This site asks a binder to solve two chemical problems at once. Greasy and aromatic side chains on a β-sheet need to be covered and kept from water, yet charged residues of both signs sit around them, and each of those needs an opposite charge or open solvent. The exposed edge of a target strand also offers backbone groups that want hydrogen-bonding partners.

The target is a nuclear transport factor 2 family protein from unclassified Streptomyces, possibly one domain of a longer chain. The binder is a 92-residue minibinder. Every structure and every binding effect here is computed; none is measured.

Target sequence: MHRDRRAALDTVADAFGRAWTDGAWDAYFALYADDFVFEFPSPPLTGRWTGREAVEHRDRWRAMFEAGRLTTTGEDLRLYDGSWVVTCNHGEGVLRGKPYKGLLTSVFHRIDERGRIVEYREFLGGLTKPV

Starting binder sequence: MSKYTFGQLDIEKLMLLMIDLINILFYLDNDDDDDDHKPEIKKEHLKDFDKKELKEVKKIIKEFAKFYKKNVINDDDIEKKLLERFDDALKK

The predicted pose of the binder on its target:
């Protein structure tokens, strides 16, 4: 239970980090279950989506960060609880043509017993503050 | 890479605390341009943790301070500033 689950959670966190740093989004998205919750519980991007809407919002979310070249560093802080891994990162990039630093995010991933992502929650710090 | 496994904490309670911590870290990282909205750890986000859980929360806060001091915020007093807010939230 613990070792297999921990390894699956680390696979998710590693893939998430590589999506941001290396653009490996297809590998990260392949870890998702067919049905999942995609959620931003707090401003500025408050919302919770399931089904087809979750897929659509995940795609829009990826496109927004790619357009701004917003990346995290490869180093993270990981907190584990049961089927959840929480990753805390910082990042930088360009947002709407301007340099941007100090993005502080906390991303919650939950997996099912097969190791697939069934829930994504993200708390955005600083995306709304201009540089 | 910093990894921390905590016990049987309620993830929903931790999530509310994480919002508070991220807002404080963002405030500390970007110099305060708006004195009207100084972030704090909200008392209601801590009130349902028992004494054992609060010890784990304190450890999590220390890990946050360590990580962000190393990688993000050049502020020698991050841990002190976070723990002061934690202590303030518990006094009431």
């Amino acid at each position: 239970m613990h070792r297999d689950r921990r390894a699956a959670l680390d696979t998710v966190a590693d893939a998430f980090g590589r999506a941001w740093t290396d653009g490996a989004w297809d590998a990260y998205f392949a870890l998702y279950a067919d049905d999942f919750v995609f959620e931003f519980p707090s401003p500025p991007l408050t919302g919770r989506w399931t089904g087809r809407e979750a897929v659509e919002h995940r795609d829009r979310w990826r496109a927004m960060f790619e357009a701004g070249r917003l990346t995290t560093t490869g180093e993270d802080l990981r907190l584990y609880d049961g089927s959840w891994v929480v990753t805390c990162n910082h990042g930088e990039g360009v947002l709407r043509g301007k340099p941007y630093k100090g993005l502080l995010t906390s991303v919650f991933h939950r997996i099912d017993e097969r190791g697939r992502i069934v829930e994504y929650r993200e708390f955005l710090g600083g995306l709304t503050k201009p540089v | 890479m910093s990894k921390y496994t905590f016990g049987q904490l309620d993830i929903e309670k931790l999530m509310l605390l994480m919002i508070d911590l991220i807002n404080i870290l963002f405030y500390l990282d970007n110099d305060d341009d708006d004195d009207d909205h100084k972030p704090e750890i909200k008392k209601e986000h801590l009130k349902d943790f028992d004494k054992k859980e609060l010890k784990e929360v304190k450890k999590i806060i220390k890990e946050f301070a360590k990580f962000y001091k190393k990688n993000v915020i050049n502020d020698d007093d991050i841990e002190k500033k976070l723990l002061e807010r934690f202590d303030d939230a518990l006094k009431k």

In the starting model, the binder's first strand (S2 to T5) pairs with the target strand around R78 and Y80. Binder helix 1 lays I11, M15, M18, I19, I22 and F26 along a surface that includes the target's W84, F108 and F123, while binder E12 forms a salt bridge with target R121. Binder helix 3 brings F64, F67 and Y68 to target C88 and its neighbors.

## Trial 1: F67W

The substitution F67W, in binder helix 3, is predicted to improve binding, and it becomes the running best. F67 lies against target E75, D76, L77 and C88. W67 keeps all of these but E75's side-by-side packing, and its side chain instead hydrogen-bonds to E75's backbone. It also reaches target N89, H90 and L104. The likely reason is that tryptophan is larger and can donate a hydrogen bond, which phenylalanine cannot. As the only change, it earns the credit.

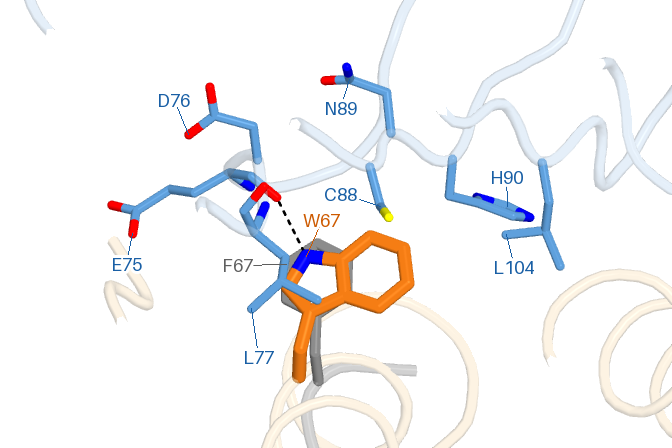
F67W in close-up, with the old side chain in gray, the new one in orange, and target residues E75, D76, L77, C88, N89, H90 and L104 in blue. These views use one predicted model apiece and draw its polar contacts as dashes; the discussion ignores those that don't recur across predictions.

## Trial 2: M1K/E12K/N23R

This trial combines M1K at the binder's N-terminus with E12K and N23R in helix 1. The trio is predicted to impair binding severely, so the running best stays. Before the change, M1's backbone hydrogen-bonds to target E75, E12 pairs with target R121, and N23 sits loosely near G125, G126 and T128. The variant has no reliable modelled placement, so its new contacts cannot be read. One probable problem is E12K, which swaps attraction to R121 for repulsion, though the three effects cannot be separated.

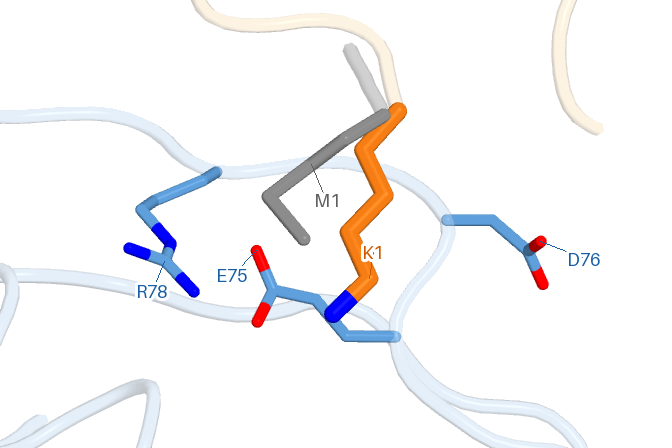
M1K in close-up, with target residues E75, D76 and R78.

## Trial 3: M18S/W67F

Here M18S, in the middle of binder helix 1, joins W67F, which restores the original residue in helix 3. The pair is far inferior to the running best by the score and is not kept. M18 covers target L79 and F108; S18 only grazes S106 and F108. F67 loses the tryptophan's hydrogen bond and its reach to C88, N89, H90 and L104. The binder also settles differently, and Y4 and F6 give up contacts. Serine is probably too small and polar to fill methionine's place, but the shares of the two substitutions remain unknown.

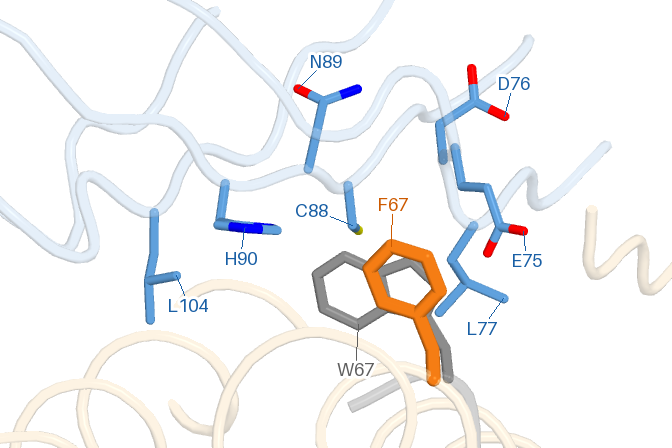
W67F in close-up, with target residues E75, D76, L77, C88, N89, H90 and L104.

## Trial 4: E12D/H37Y

E12D shortens an acidic side chain in binder helix 1, and H37Y changes a loop residue. Together they are predicted to bind more tightly, and both are carried forward. D12 keeps the salt bridge with target R121. H37 has no lasting contact with the target, whereas Y37 rests against K129. Nearby, the side chain of binder N23 gains a hydrogen bond to G126's backbone. Tyrosine's larger aromatic side chain plausibly accounts for the new K129 contact, but the trial does not show which substitution brings the gain.

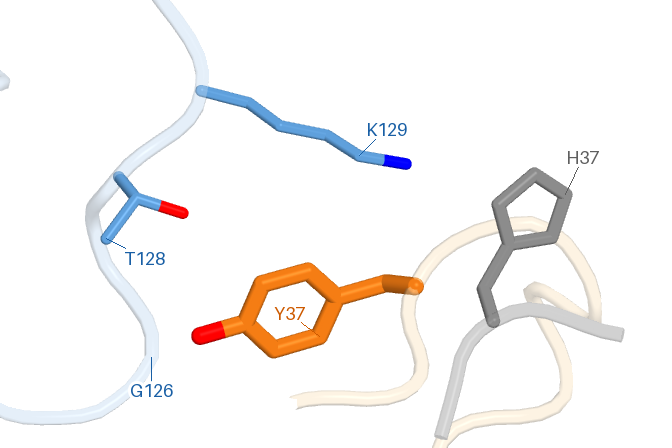
H37Y in close-up, with the old binder laid onto the new pose and target residues G126, T128 and K129.

## Trial 5: S2K/T5V/W67F

S2K and T5V alter binder strand 1, and W67F again puts phenylalanine in helix 3. This set is predicted to destabilize the complex greatly; the running best stands. S2 lies on target L77 and pairs through its backbone with R78, while K2 has only a loose approach to D76. T5 hydrogen-bonds to target R6, a bond that V5 lacks, presumably because valine's side chain is nonpolar. F67 keeps only E75 and D76, and Y4 loses its backbone pairing with Y80. With strand and helix both disturbed, no single culprit can be named.

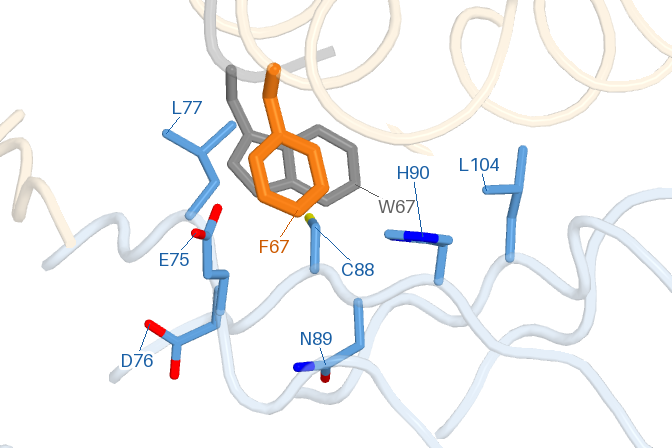
W67F in close-up, with target residues E75, D76, L77, C88, N89, H90 and L104.

## Trial 6: M15K/I22V/F26L

All three substitutions, M15K, I22V and F26L, fall on the target-facing side of binder helix 1. They are expected to hurt binding badly and are dropped. M15 touches target P41, F108, R121 and F123, but K15 keeps only F123. V22 ends up against L77 and C88 instead of L104, S106, F123 and G125, and L26 leaves the glycines G102, G125 and G126 for a slight contact with D76. Such wholesale changes suggest that the helix no longer sits where it did. Placing a lysine near R121 and greasy neighbors may contribute.

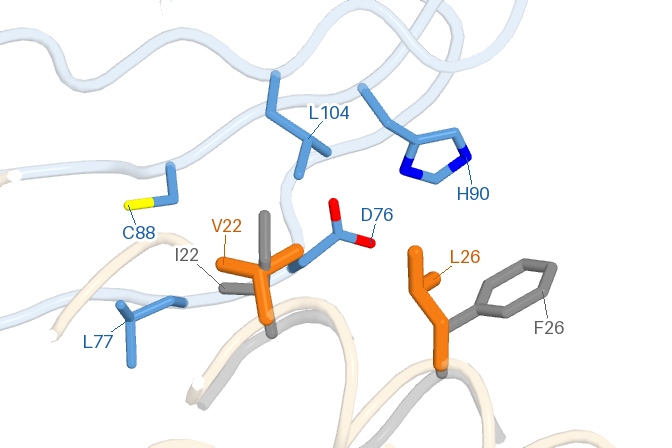
I22V and F26L in close-up, with the old binder laid onto the new pose and target residues D76, L77, C88, H90 and L104.

## Trial 7: I11Q/F26K

I11Q and F26K place polar side chains toward opposite ends of binder helix 1. The pair is predicted to bind far more weakly, and the running best is unchanged. I11 sits against target W84 and F108, and F26 covers G102, G125 and G126. The model offers no trustworthy placement for the variant, so what replaces those contacts is unknown. Glutamine is probably a poor match for the greasy W84 and F108 surface, but the cost of each substitution is not resolved.

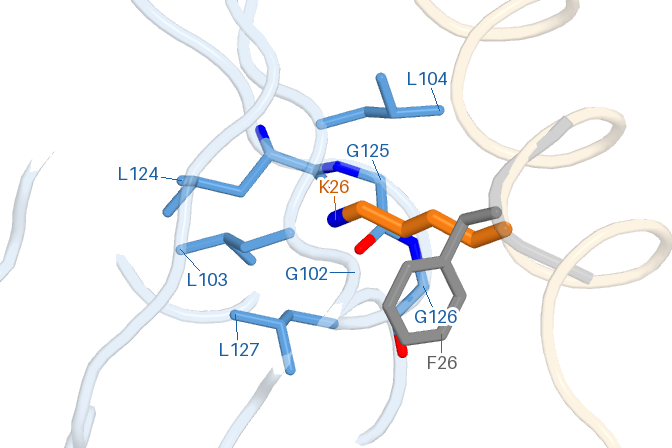
F26K in close-up, with the variant laid onto the earlier design's pose and target residues G102, L103, L104, L124, G125, G126 and L127.

## Trial 8: D34S/I60F

D34S sits in a binder loop, and I60F in helix 3. The double change is predicted to impair binding strongly, so neither is retained. D34 has a marginal contact with target K129, and S34 has none that lasts. I60 is only close to L79, while F60 settles on L77 and L79. Elsewhere, F6 releases Y80, N23 loses its hydrogen bond to G126's backbone, and N71 moves off E75. The added aromatic contact would suggest a benefit, so the contacts do not fully explain so large a drop.

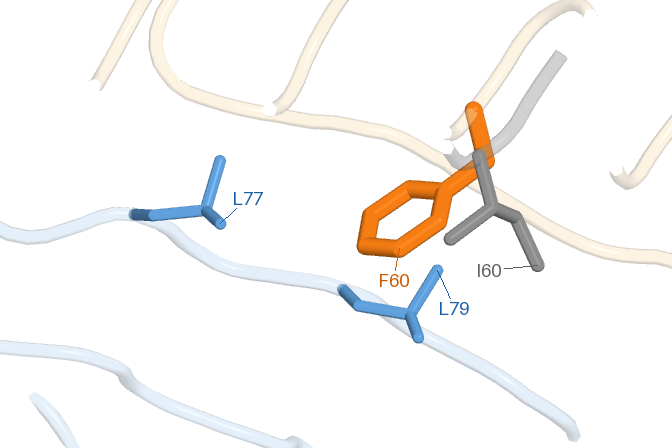
I60F in close-up, with target residues L77 and L79.

## Trial 9: I22M

I22M, alone in binder helix 1, leaves predicted binding about where it was, and the running best keeps isoleucine. I22 touches target L104, S106, F123 and G125. M22 retains the first three and exchanges G125 for T105. Both side chains are hydrophobic and of similar bulk, which probably explains the near-equal result.

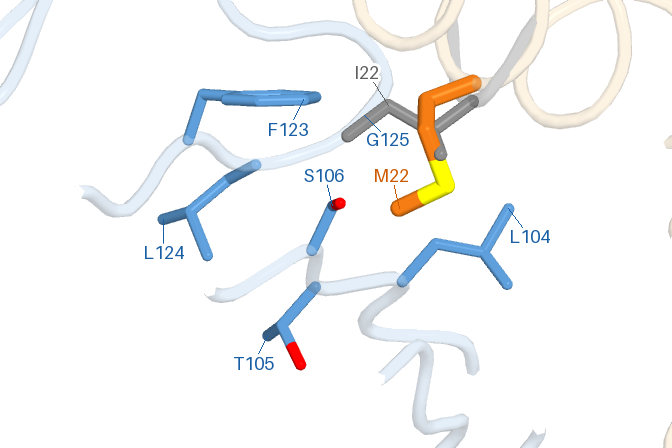
I22M in close-up, with target residues L104, T105, S106, F123, L124 and G125.

## Trial 10: F6V/M18L

F6V trims a loop residue just after binder strand 1, and M18L changes one hydrophobic residue for another in helix 1. The combination is superior by the score and becomes the running best. V6 keeps its backbone pairing with target Y80 and its contacts with Y80 and D81, but gives up L79. L18 covers the same L79, F108 and F123 as M18. Elsewhere, L14 leaves F108 and the K70 salt bridge with E75 disappears. The contacts therefore show what is preserved, but not why the prediction improves.

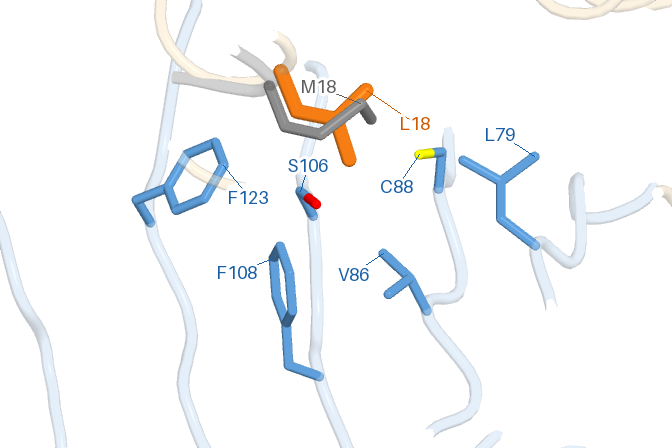
M18L in close-up, with target residues L79, V86, C88, S106, F108 and F123.

## Trial 11: D29I/F86L

D29I lies near the end of binder helix 1, and F86L is in helix 4, away from the target. Predicted binding is essentially unaffected, and neither substitution is adopted. D29 lightly approaches target H90 and G102; I29 lies on L104 instead. Residue 86 has no lasting target contact in either form. W67 gains H90 but, like Y68, loses L104. These exchanges may offset one another.

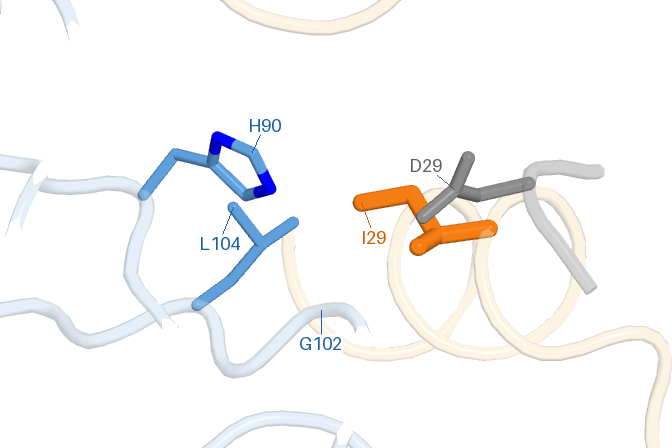
D29I in close-up, with target residues H90, G102 and L104.

## Trial 12: M1I/L18K/F64M

This trial joins M1I at the binder's N-terminus, L18K in helix 1 and F64M in helix 3. The set is predicted to destabilize the complex severely, and the running best remains. M1 touches R78 and hydrogen-bonds through its backbone to E75, L18 covers L79, F108 and F123, and F64 rests on L77 and C88. The variant's placement is too uncertain to read. L18K is a likely contributor, since it sets a charge against a hydrophobic patch, but the trial does not isolate it.

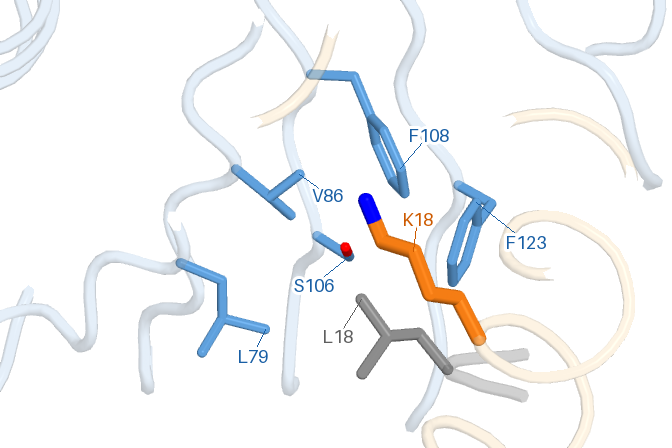
L18K in close-up, with the variant laid onto the earlier design's pose and target residues L79, V86, S106, F108 and F123.

## Trial 13: N30Q/D33E

N30Q and D33E each lengthen a side chain in the binder loop after helix 1, while keeping its charge or neutrality. The score barely distinguishes the pair from the running best, which is kept. In the current model, neither position holds a lasting target contact before or after the change. That probably explains the small effect.

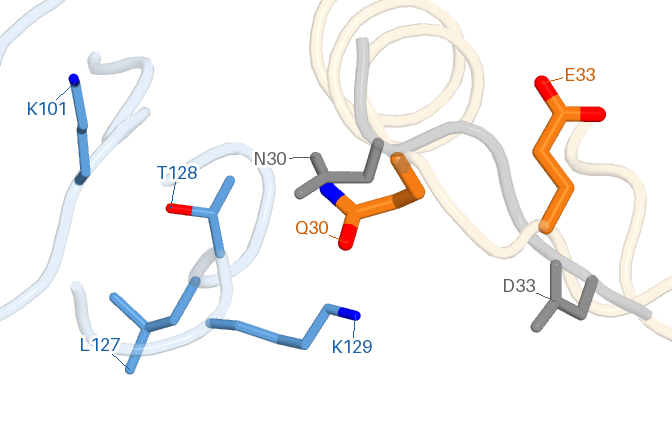
N30Q and D33E in close-up, with target residues K101, L127, T128 and K129.

## Trial 14: S2R/I11G

S2R puts a large positive side chain in binder strand 1, and I11G removes the side chain at position 11 of helix 1. Together they are expected to hurt binding greatly, and the running best holds. S2 rests on target L77 and pairs with R78's backbone; I11 fills space beside D81, W84 and F108. No dependable placement exists for the variant. Glycine has no side chain to cover W84 and F108, a plausible part of the loss, while the share due to S2R stays open.

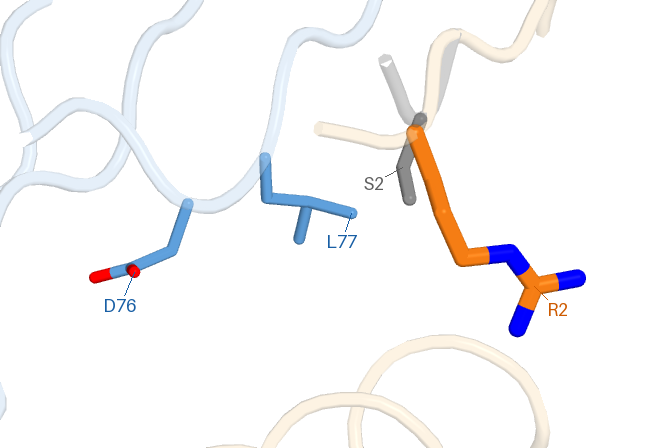
S2R in close-up, with target residues D76 and L77.

## Trial 15: L25A/F26Q/E84D

L25A and F26Q are neighbors in binder helix 1, and E84D is in helix 4. The trio is predicted to improve binding, and all three are carried forward. F26 lies on target G125 and G126. Q26 stays on G125, adds L104, and hydrogen-bonds through its side chain to the backbones of G102 and L104. Residue 25 only skims L104 in both forms, and residue 84 has no lasting contact. Glutamine's neutral, polar side chain offers the clearest explanation, although the trio was not tested apart.

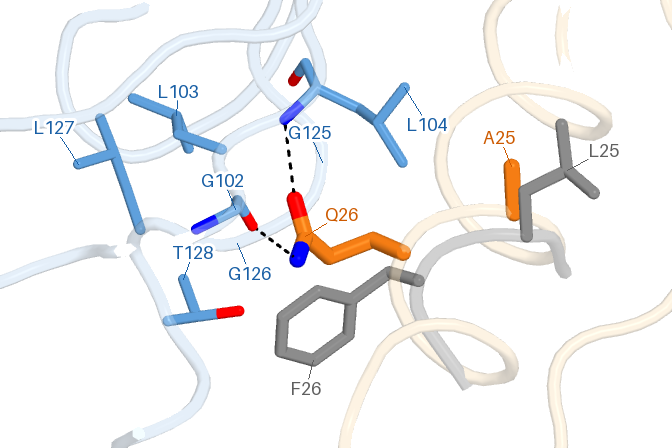
L25A and F26Q in close-up, with target residues G102, L103, L104, G125, G126, L127 and T128.

## Trial 16: Y4F/I11V/I19V

Y4F is in binder strand 1, and I11V and I19V are in helix 1. Predicted binding hardly moves, so the running best is left as it is. F4 keeps the backbone pairing with target R78 and Y80 and the contact with L79. V11 still covers W84 and F108, and its backbone hydrogen-bonds to D81. V19 stays on F123. Small exchanges among L14, M15, L18 and I22 accompany these changes. The substitutions conserve hydrophobic character, which probably accounts for the similar score.

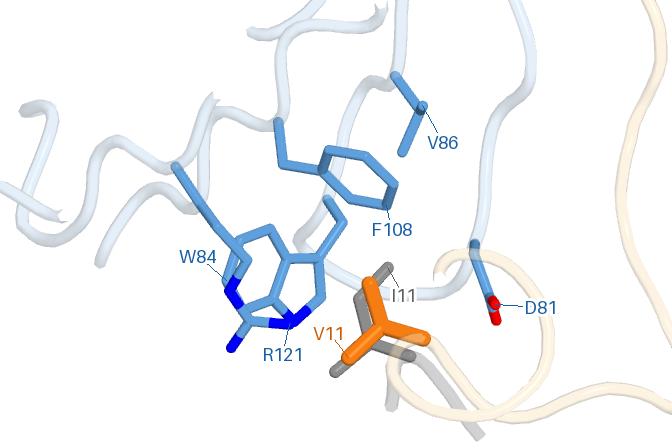
I11V in close-up, with target residues D81, W84, V86, F108 and R121.

## The final design

The overall best is the design from trial 15. It carries F6V, E12D, M18L, L25A, F26Q, H37Y, F67W and E84D, and it is predicted to bind far more tightly than the starting design.

Final binder sequence: MSKYTVGQLDIDKLMLLLIDLINIAQYLDNDDDDDDYKPEIKKEHLKDFDKKELKEVKKIIKEFAKWYKKNVINDDDIEKKLLDRFDDALKK

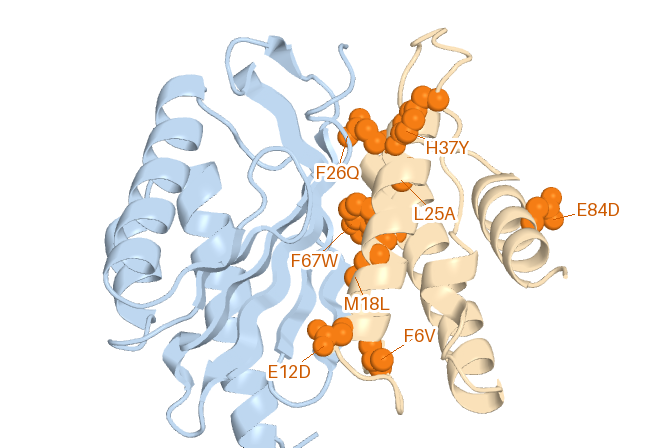
The whole final complex, with the target in pale blue, the binder in pale orange, and side chains that differ from the start as orange spheres.

## What this target wants from a binder

The predictions favor a hydrophobic face on binder helix 1. Positions 11, 15, 18, 19 and 22 cover a surface that includes target W84, F108 and F123. Isoleucine or valine seems acceptable at 11, leucine or methionine at 18, and isoleucine or methionine at 22. Polar, charged or missing side chains at 11, 15 and 18 appear only in sets with large predicted losses, so they are best avoided, even though their separate costs are unknown.

Position 67 has the clearest evidence: tryptophan outscores phenylalanine when changed alone, and both sets that restore phenylalanine score far worse. At position 12, an acid suits target R121, and the one set with lysine there fares badly. At position 26, neutral glutamine appears in an improved set, while lysine and leucine appear in poor ones.

Along strand 1, the predictions favor keeping the backbone pairing with R78 and Y80, with a small S2 and with T5 bonded to R6. Lysine or arginine at position 2 occurs only in failing combinations. Tyrosine at 37 is a reasonable partner for K129, though its benefit is not isolated. Loop positions without lasting contacts, such as 30 and 33, seem to matter little when their charge is preserved.